# A nanobody against a DUF7661 domain-containing protein

An arginine stood on a helix of the target, offering a positive charge at its tip and a hydrocarbon stem for packing. Around it lay glutamates, small hydrophobic residues and the edge of a β-strand. This site belonged to a DUF7661 domain-containing protein from Gammaproteobacteria, and the binder was a 125-residue nanobody. All structures and binding effects described here, however believable, were computed and not measured.

Target sequence: MTDNTSVRLDVFGRRITVVQGSDRWQAYYTSGDGKRRPVDGLVIPANRSEAEMIRYVADICHEWASPSHSEVVVLSESGPREEH

Starting nanobody sequence: QVQLVESGGGSVQAGGSLRLSCAASGKISSILNMGWFRQAPGKEREGVAALNVLDGSTYYADSVKGRFTVSLDNAKNTVYLQMNSLKPEDTALYYCAAGRTRLTPTLRLEDYNYWGQGTQVTVSA

Backbone model:
Amino acid sequence: MTDNTSVRLDVFGRRITVVQGSDRWQAYYTSGDGKRRPVDGLVIPANRSEAEMIRYVADICHEWASPSHSEVVVLSESGPREEH
Amino acid sequence: QVQLVESGGGSVQAGGSLRLSCAASGKISSILNMGWFRQAPGKEREGVAALNVLDGSTYYADSVKGRFTVSLDNAKNTVYLQMNSLKPEDTALYYCAAGRTRLTPTLRLEDYNYWGQGTQVTVSA
């Protein structure tokens, strides 16, 4: 069974991908080389909605903000993966 | 997908009040903001009021501050626009919108992903 939801975010200028797993949302730095580097310190229970997860990421990563990168933005991408 | 259905539009004399409702259904768990927009004949659609669904924070266009109030009933997945002290200039087609792009309430059209069909508000002098 594939993960149900994968969300790409621009978090104060840093791009991460957050994937809903069976017991938690897993966050990774978005990379072009295919390797997944986890974002340390982001532990998000799986039962959080997508909206709640995004708010949590913004709160935990608030120190990433700068005058030129002051927002968290949900990026367009393909829908959740349905295969594994 | 998200469906939005507006109601509560109508005709009223200047100084009167109306309350618009917008019922949301579908995959609403990803929605961050609900907003109200309006379009008068010959004008571009403009933002009126927005509300963040998680913390209840709001943002209003200057032209409606103090007269309009946006609120949310989480149990009914319904956002309201209470419009008081209505003016002829408030005459427009009012749209409910839902956005999943920004964390803060926003009046920018491009931050909204789903739109209702609109409800007409007409304010006579």

Residues are numbered sequentially along each chain, without an antibody numbering scheme. The arginine was target R55. In the starting model, the binder's CDR2 formed a salt bridge to it through D55, while L54 rested against target A51, E52 and R55. In CDR1, binder S29, S30 and L32 met target E50 and A51. CDR3 reached both the helix and the strand through binder residues R100 to L103.

Each candidate was made from the best design so far, called the reference, and compared with it. The starting nanobody was the first reference, and changes were carried forward only where stated.

1. The predicted verdict on L103F was greatly reduced binding. In the reference, this CDR3 leucine lay against target R55 and V72, between helix and strand. With phenylalanine, the complex could not be modelled with confidence. A rigid aromatic ring may have been too bulky for the space the leucine occupied.

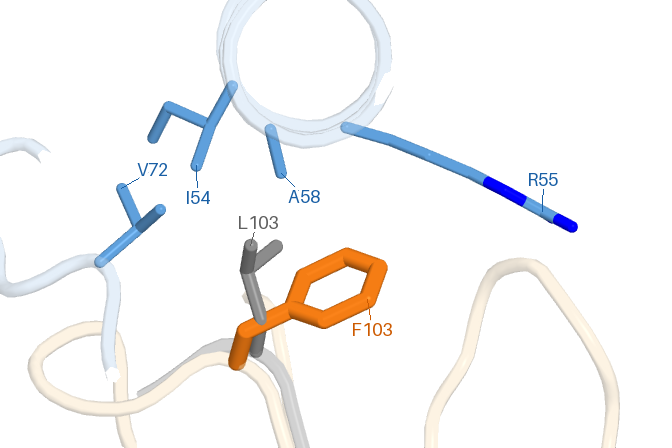
L103F beside target I54, R55, A58 and V72, with the old side chain in gray, the new one in orange and the target's residues in blue. Each close-up shows one of several predicted models, with close polar atoms joined by dashes; the text goes by what most predictions agree on, which may be fewer bonds.

2. In the R100D variant, the computed bond with the target was far weaker than in the reference. Binder R100, in CDR3, had formed a salt bridge with target E50, and the variant had no dependable binding geometry. Aspartate probably replaced an attraction with a repulsion between like charges.

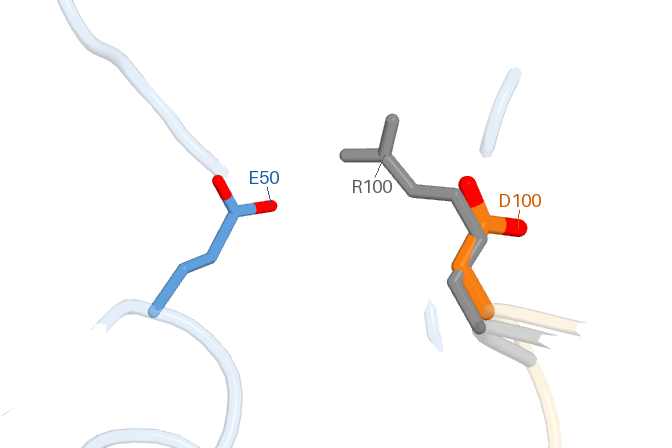
R100D shown with target E50.

3. If T101V was introduced into the binder, binding was expected to stay about the same. This CDR3 position made a backbone-to-backbone hydrogen bond with target V74, as did the new valine. Valine has nearly the shape of threonine, with a methyl in place of the hydroxyl, so the hydroxyl appeared dispensable. The reference kept its threonine.

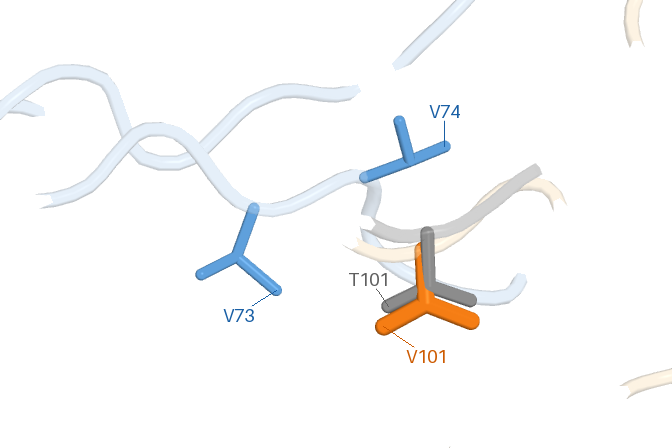
T101V beside target V73 and V74.

4. The L32W variant was predicted to bind the target much worse. The CDR1 leucine had rested on A51 of the target helix, whereas the tryptophan variant could not be placed reliably. A surface formed by alanine allows a close approach, and the large indole ring may have prevented it.

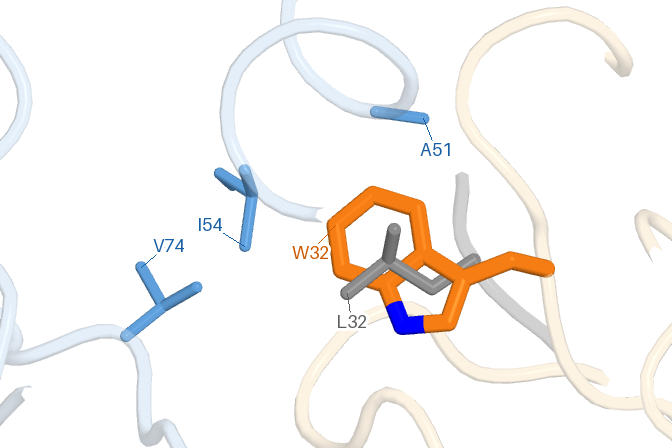
L32W near target A51, I54 and V74.

5. Once L103I was introduced, the nanobody became a weaker binder in the model. Isoleucine kept the leucine's packing on target V72 but lost that on R55, and a new salt bridge from binder R100 to target E77 did not compensate. The two side chains are equal in size, so branching nearer the backbone probably made the poorer fit.

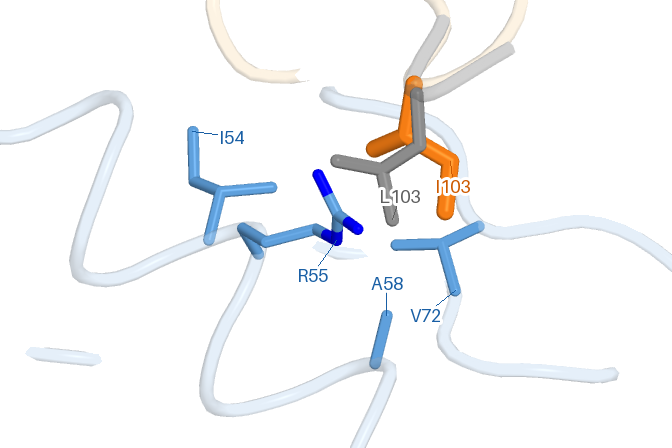
L103I among target I54, R55, A58 and V72.

6. The verdict on I31V together with L103Q was a predicted reduction in binding. Binder I31, in CDR1, had only grazed target A51, while L103 had lain against R55 and V72. No trustworthy arrangement emerged for the candidate. A polar amide in a hydrophobic contact was a plausible cause, but the two changes were not tested separately.

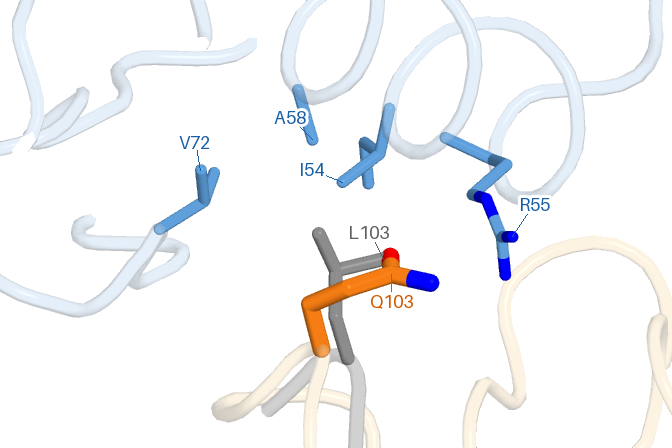
L103Q with target I54, R55, A58 and V72.

7. In the T101S variant, the modelled association was weaker than in the reference. Threonine had hydrogen-bonded through its backbone to target V74, and with serine the position of the binder became uncertain. Since valine was tolerated, the useful feature was probably the β-branch shared by threonine and valine, which favors an extended backbone.

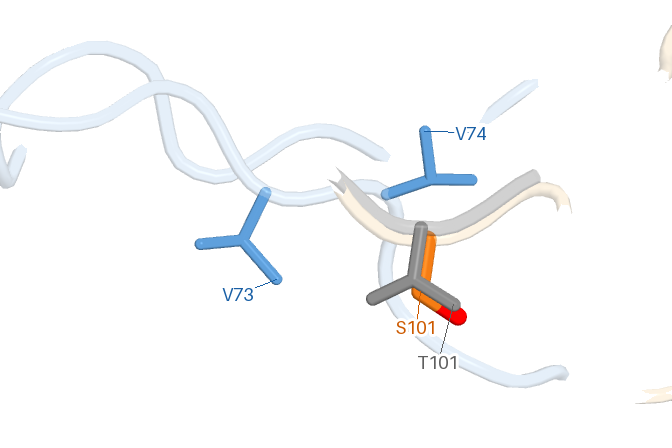
T101S next to target V73 and V74.

8. With S30D introduced, binding was expected to weaken. The CDR1 serine had sat against target E50, and the aspartate variant yielded no reliable complex. A carboxylate placed so near a glutamate was probably repelled, much as at binder position 100.

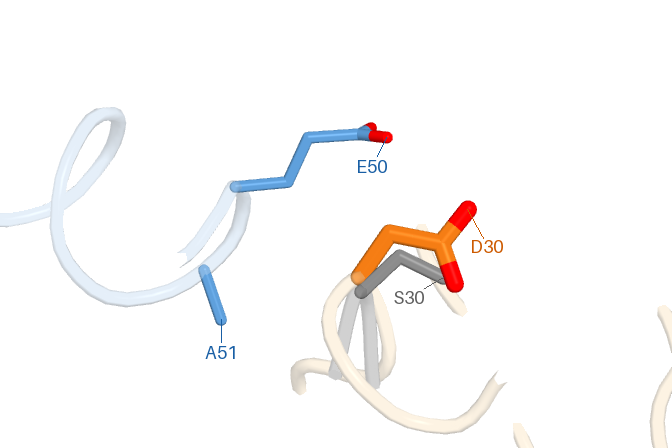
S30D beside target E50 and A51.

9. The L103D variant bound the target worse in the prediction. The leucine's contacts with target R55 and V72 gave way to an unresolved binding mode. Although a nearby arginine might seem to invite an acid, the position apparently needed hydrophobic packing, which a short, charged side chain could not supply.

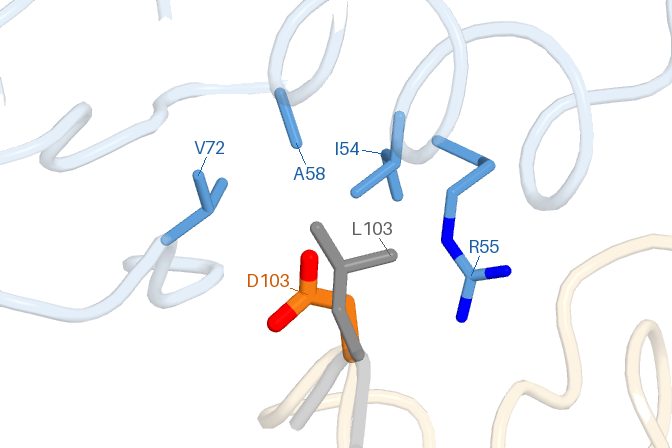
L103D among target I54, R55, A58 and V72.

10. Once L103P was introduced, the nanobody was computed to be a far weaker binder. Where leucine had packed against target R55 and V72, proline left no credible model of the complex. It has less reach, restricts the backbone and lacks an amide hydrogen, any of which could have mattered beside the target's strand.

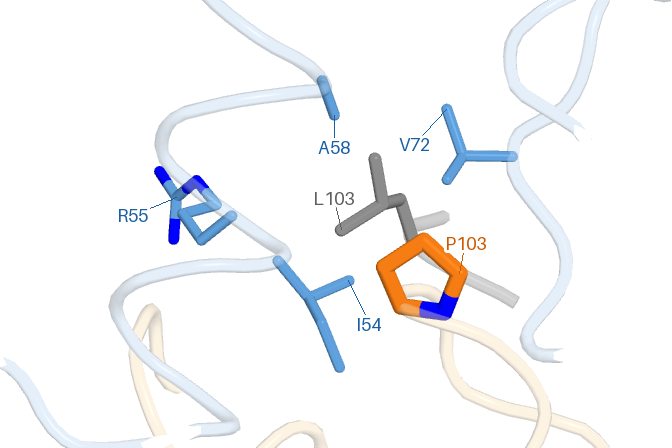
L103P shown with target I54, R55, A58 and V72.

11. The predicted verdict on D55G together with T104R was improved binding. In CDR2, glycine gave up the salt bridge from binder D55 to target R55 and only brushed that residue. In CDR3, T104 had lacked a stable contact, and the arginine lightly touched target E71. Added positive charge near a glutamate may have helped, but these faint contacts did not explain the gain, and neither change could be credited alone. Both entered the new reference.

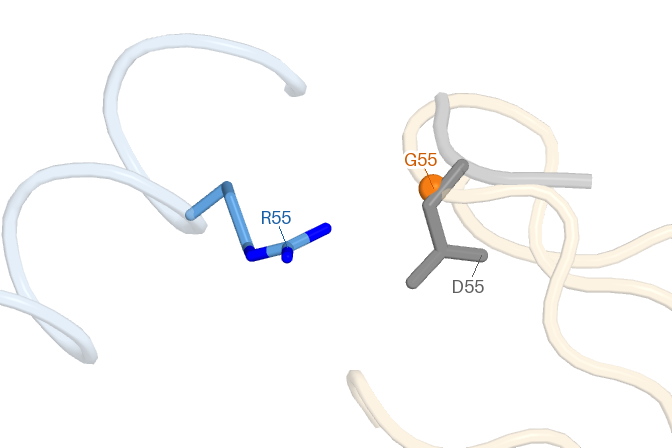
D55G opposite target R55.

12. In the variant combining S29L and L103M, the predicted bond with the target was much weaker than in the reference. Binder S29 had made a backbone hydrogen bond with target A51. L103 had packed on target R55 and V72 and, in this reference, also paired with the V72 backbone. The candidate could not be positioned with confidence. Extra bulk in CDR1, the loss of leucine's branched shape in CDR3, or both may have been responsible.

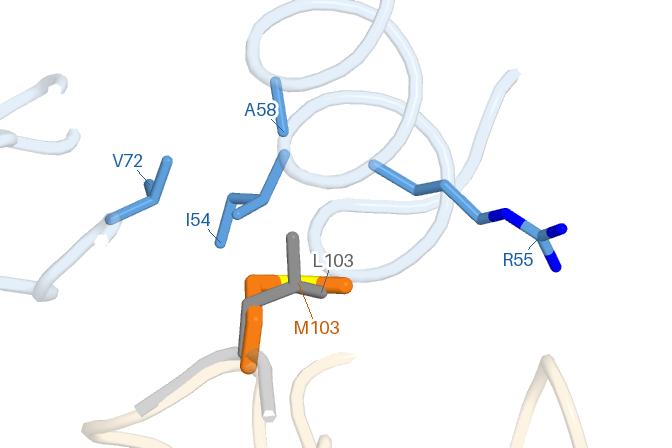
L103M near target I54, R55, A58 and V72.

13. If R100V was introduced, binding was expected to weaken. The salt bridge to target E50 disappeared, and valine made only a glancing contact with target V74. Binder L32 also lost the packing on target I54 that it had in this reference, and L103 lost its backbone bond with V72. A new salt bridge between binder K27 and target E77 did not offset these losses, which suggested that the arginine helped to seat the neighboring contacts.

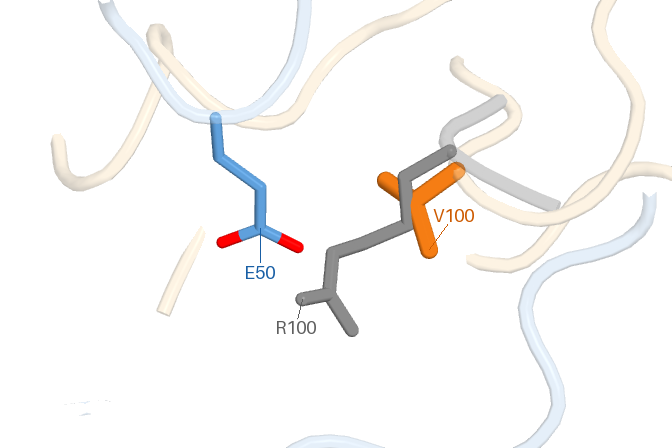
R100V shown with target E50.

14. The P105V variant was predicted to bind the target better. Neither proline nor valine at this CDR3 position had a lasting contact with the target, and binder R102 lost its packing on target V73, so the contacts did not account for the result. Removing the proline may have let the loop settle more favorably. P105V joined D55G and T104R in the reference.

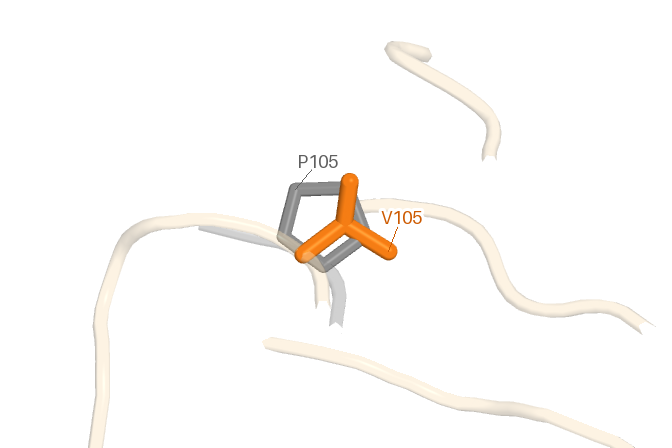
P105V, with no target residue close enough to be drawn.

15. Once R104V was introduced, the nanobody became a weaker binder by prediction. In the current reference, binder R104 packed on target E71, formed a salt bridge with it and hydrogen-bonded to the backbone of S70. Valine held no contact, and binder R102 lost its packing on E71. The arginine's length and charge thus appeared useful at this target loop.

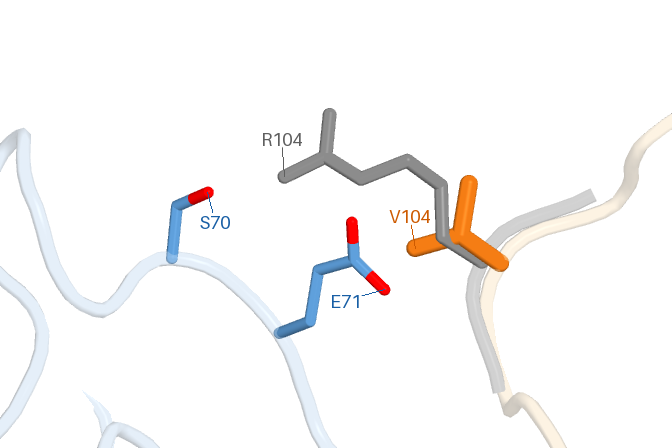
R104V beside target S70 and E71.

16. The computed verdict on T101V, now in the updated reference, was essentially unchanged binding. The backbone hydrogen bond with target V74 again persisted. Despite the nearby changes in CDR3, the position still seemed indifferent to the choice between hydroxyl and methyl, and threonine was retained.

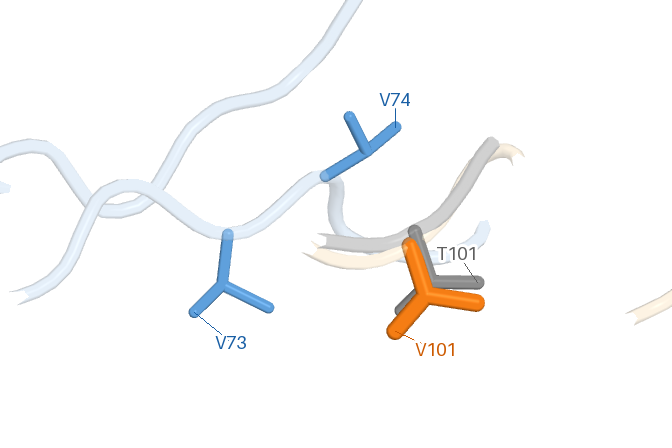
T101V with target V73 and V74.

17. In the variant combining L54V and T101V, the modelled bond with the target was about as strong as in the reference. The shorter valine in CDR2 kept the leucine's contacts with target A51, E52 and R55, and V101 kept the backbone bond with target V74. As T101V alone was neutral, position 54 appeared to tolerate the smaller hydrophobic residue. Neither change was carried forward.

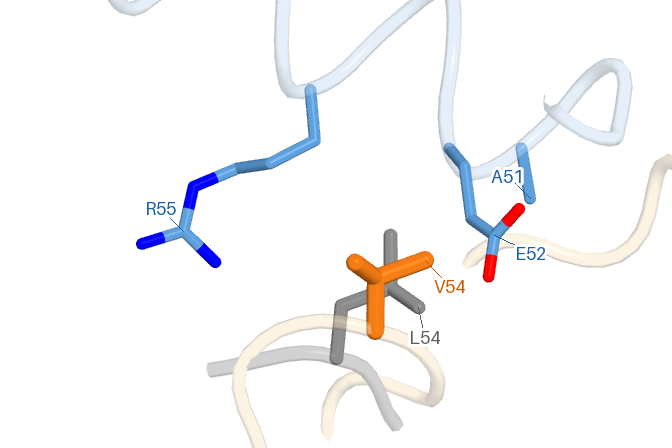
L54V against target A51, E52 and R55.

18. With S29G introduced, binding was expected to improve. Glycine preserved the serine's backbone hydrogen bond with target A51 and added one from its own backbone to target S49, just before the helix. Without a side chain, CDR1 could probably approach more closely or adopt angles unfavorable to serine. S29G was taken into the reference.

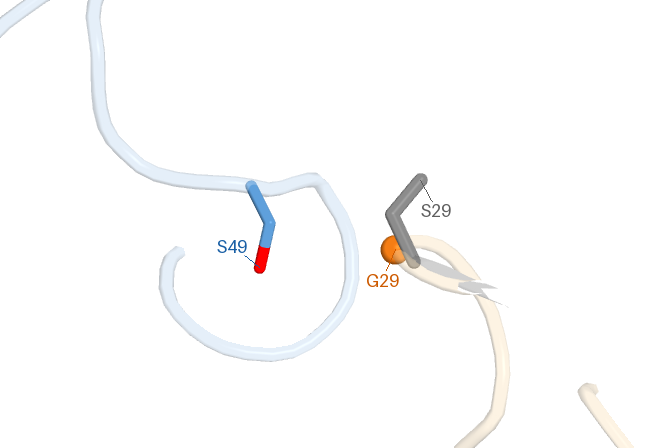
S29G next to target S49.

19. The R100N variant was predicted to bind the target worse. Like valine before it, asparagine lost the salt bridge with target E50 and merely skimmed V74. Polarity alone was apparently no substitute for a long, positively charged side chain, and the reference kept its arginine.

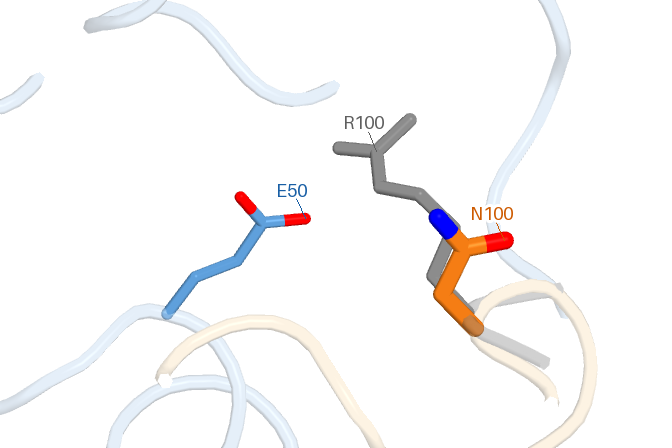
R100N shown with target E50.

The best design overall was the reference established by candidate 18, carrying S29G, D55G, T104R and P105V. It was predicted to bind far better than the starting nanobody, and its interface was modelled with confidence.

Final nanobody sequence: QVQLVESGGGSVQAGGSLRLSCAASGKIGSILNMGWFRQAPGKEREGVAALNVLGGSTYYADSVKGRFTVSLDNAKNTVYLQMNSLKPEDTALYYCAAGRTRLRVTLRLEDYNYWGQGTQVTVSA

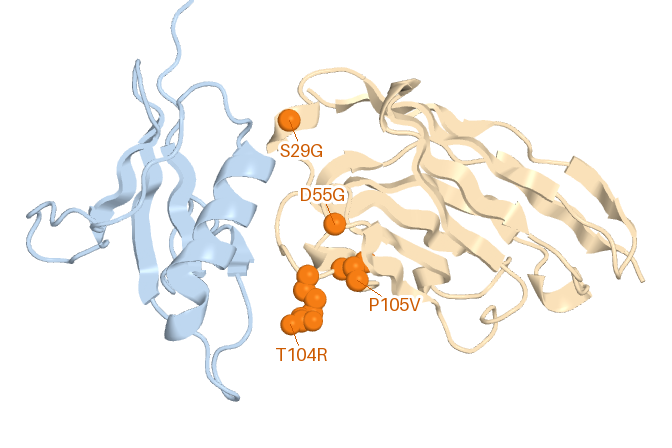
The whole final complex, with the target in pale blue, the binder in pale orange and the side chains that differ from the start as orange spheres.

Taken together, the predictions favored a binder that met the target's glutamates with arginines: R100 at target E50, and R102 and R104 at target E71. Along the strand, they favored backbone pairing from binder position 101 to target V74 and from position 103 to V72. Position 101 was best served by a β-branched residue, threonine or valine. Position 103 was best served by leucine, which outperformed every replacement tried, although glutamine and methionine were tested only alongside other changes. Just beyond the interface, valine was preferred to proline at position 105.

On the helix, the predictions favored side chains of modest size: glycine at binder position 29 for backbone bonds to target S49 and A51, serine at 30 against E50, leucine at 32 against A51 and I54, and leucine or valine at 54 against A51, E52 and R55. A salt bridge to target R55 appeared dispensable, at least when T104R accompanied its removal. The predictions argued against acids near target E50, aromatic bulk at binder positions 32 and 103, proline or aspartate at 103, serine at 101, and the loss of arginine at 100 or 104.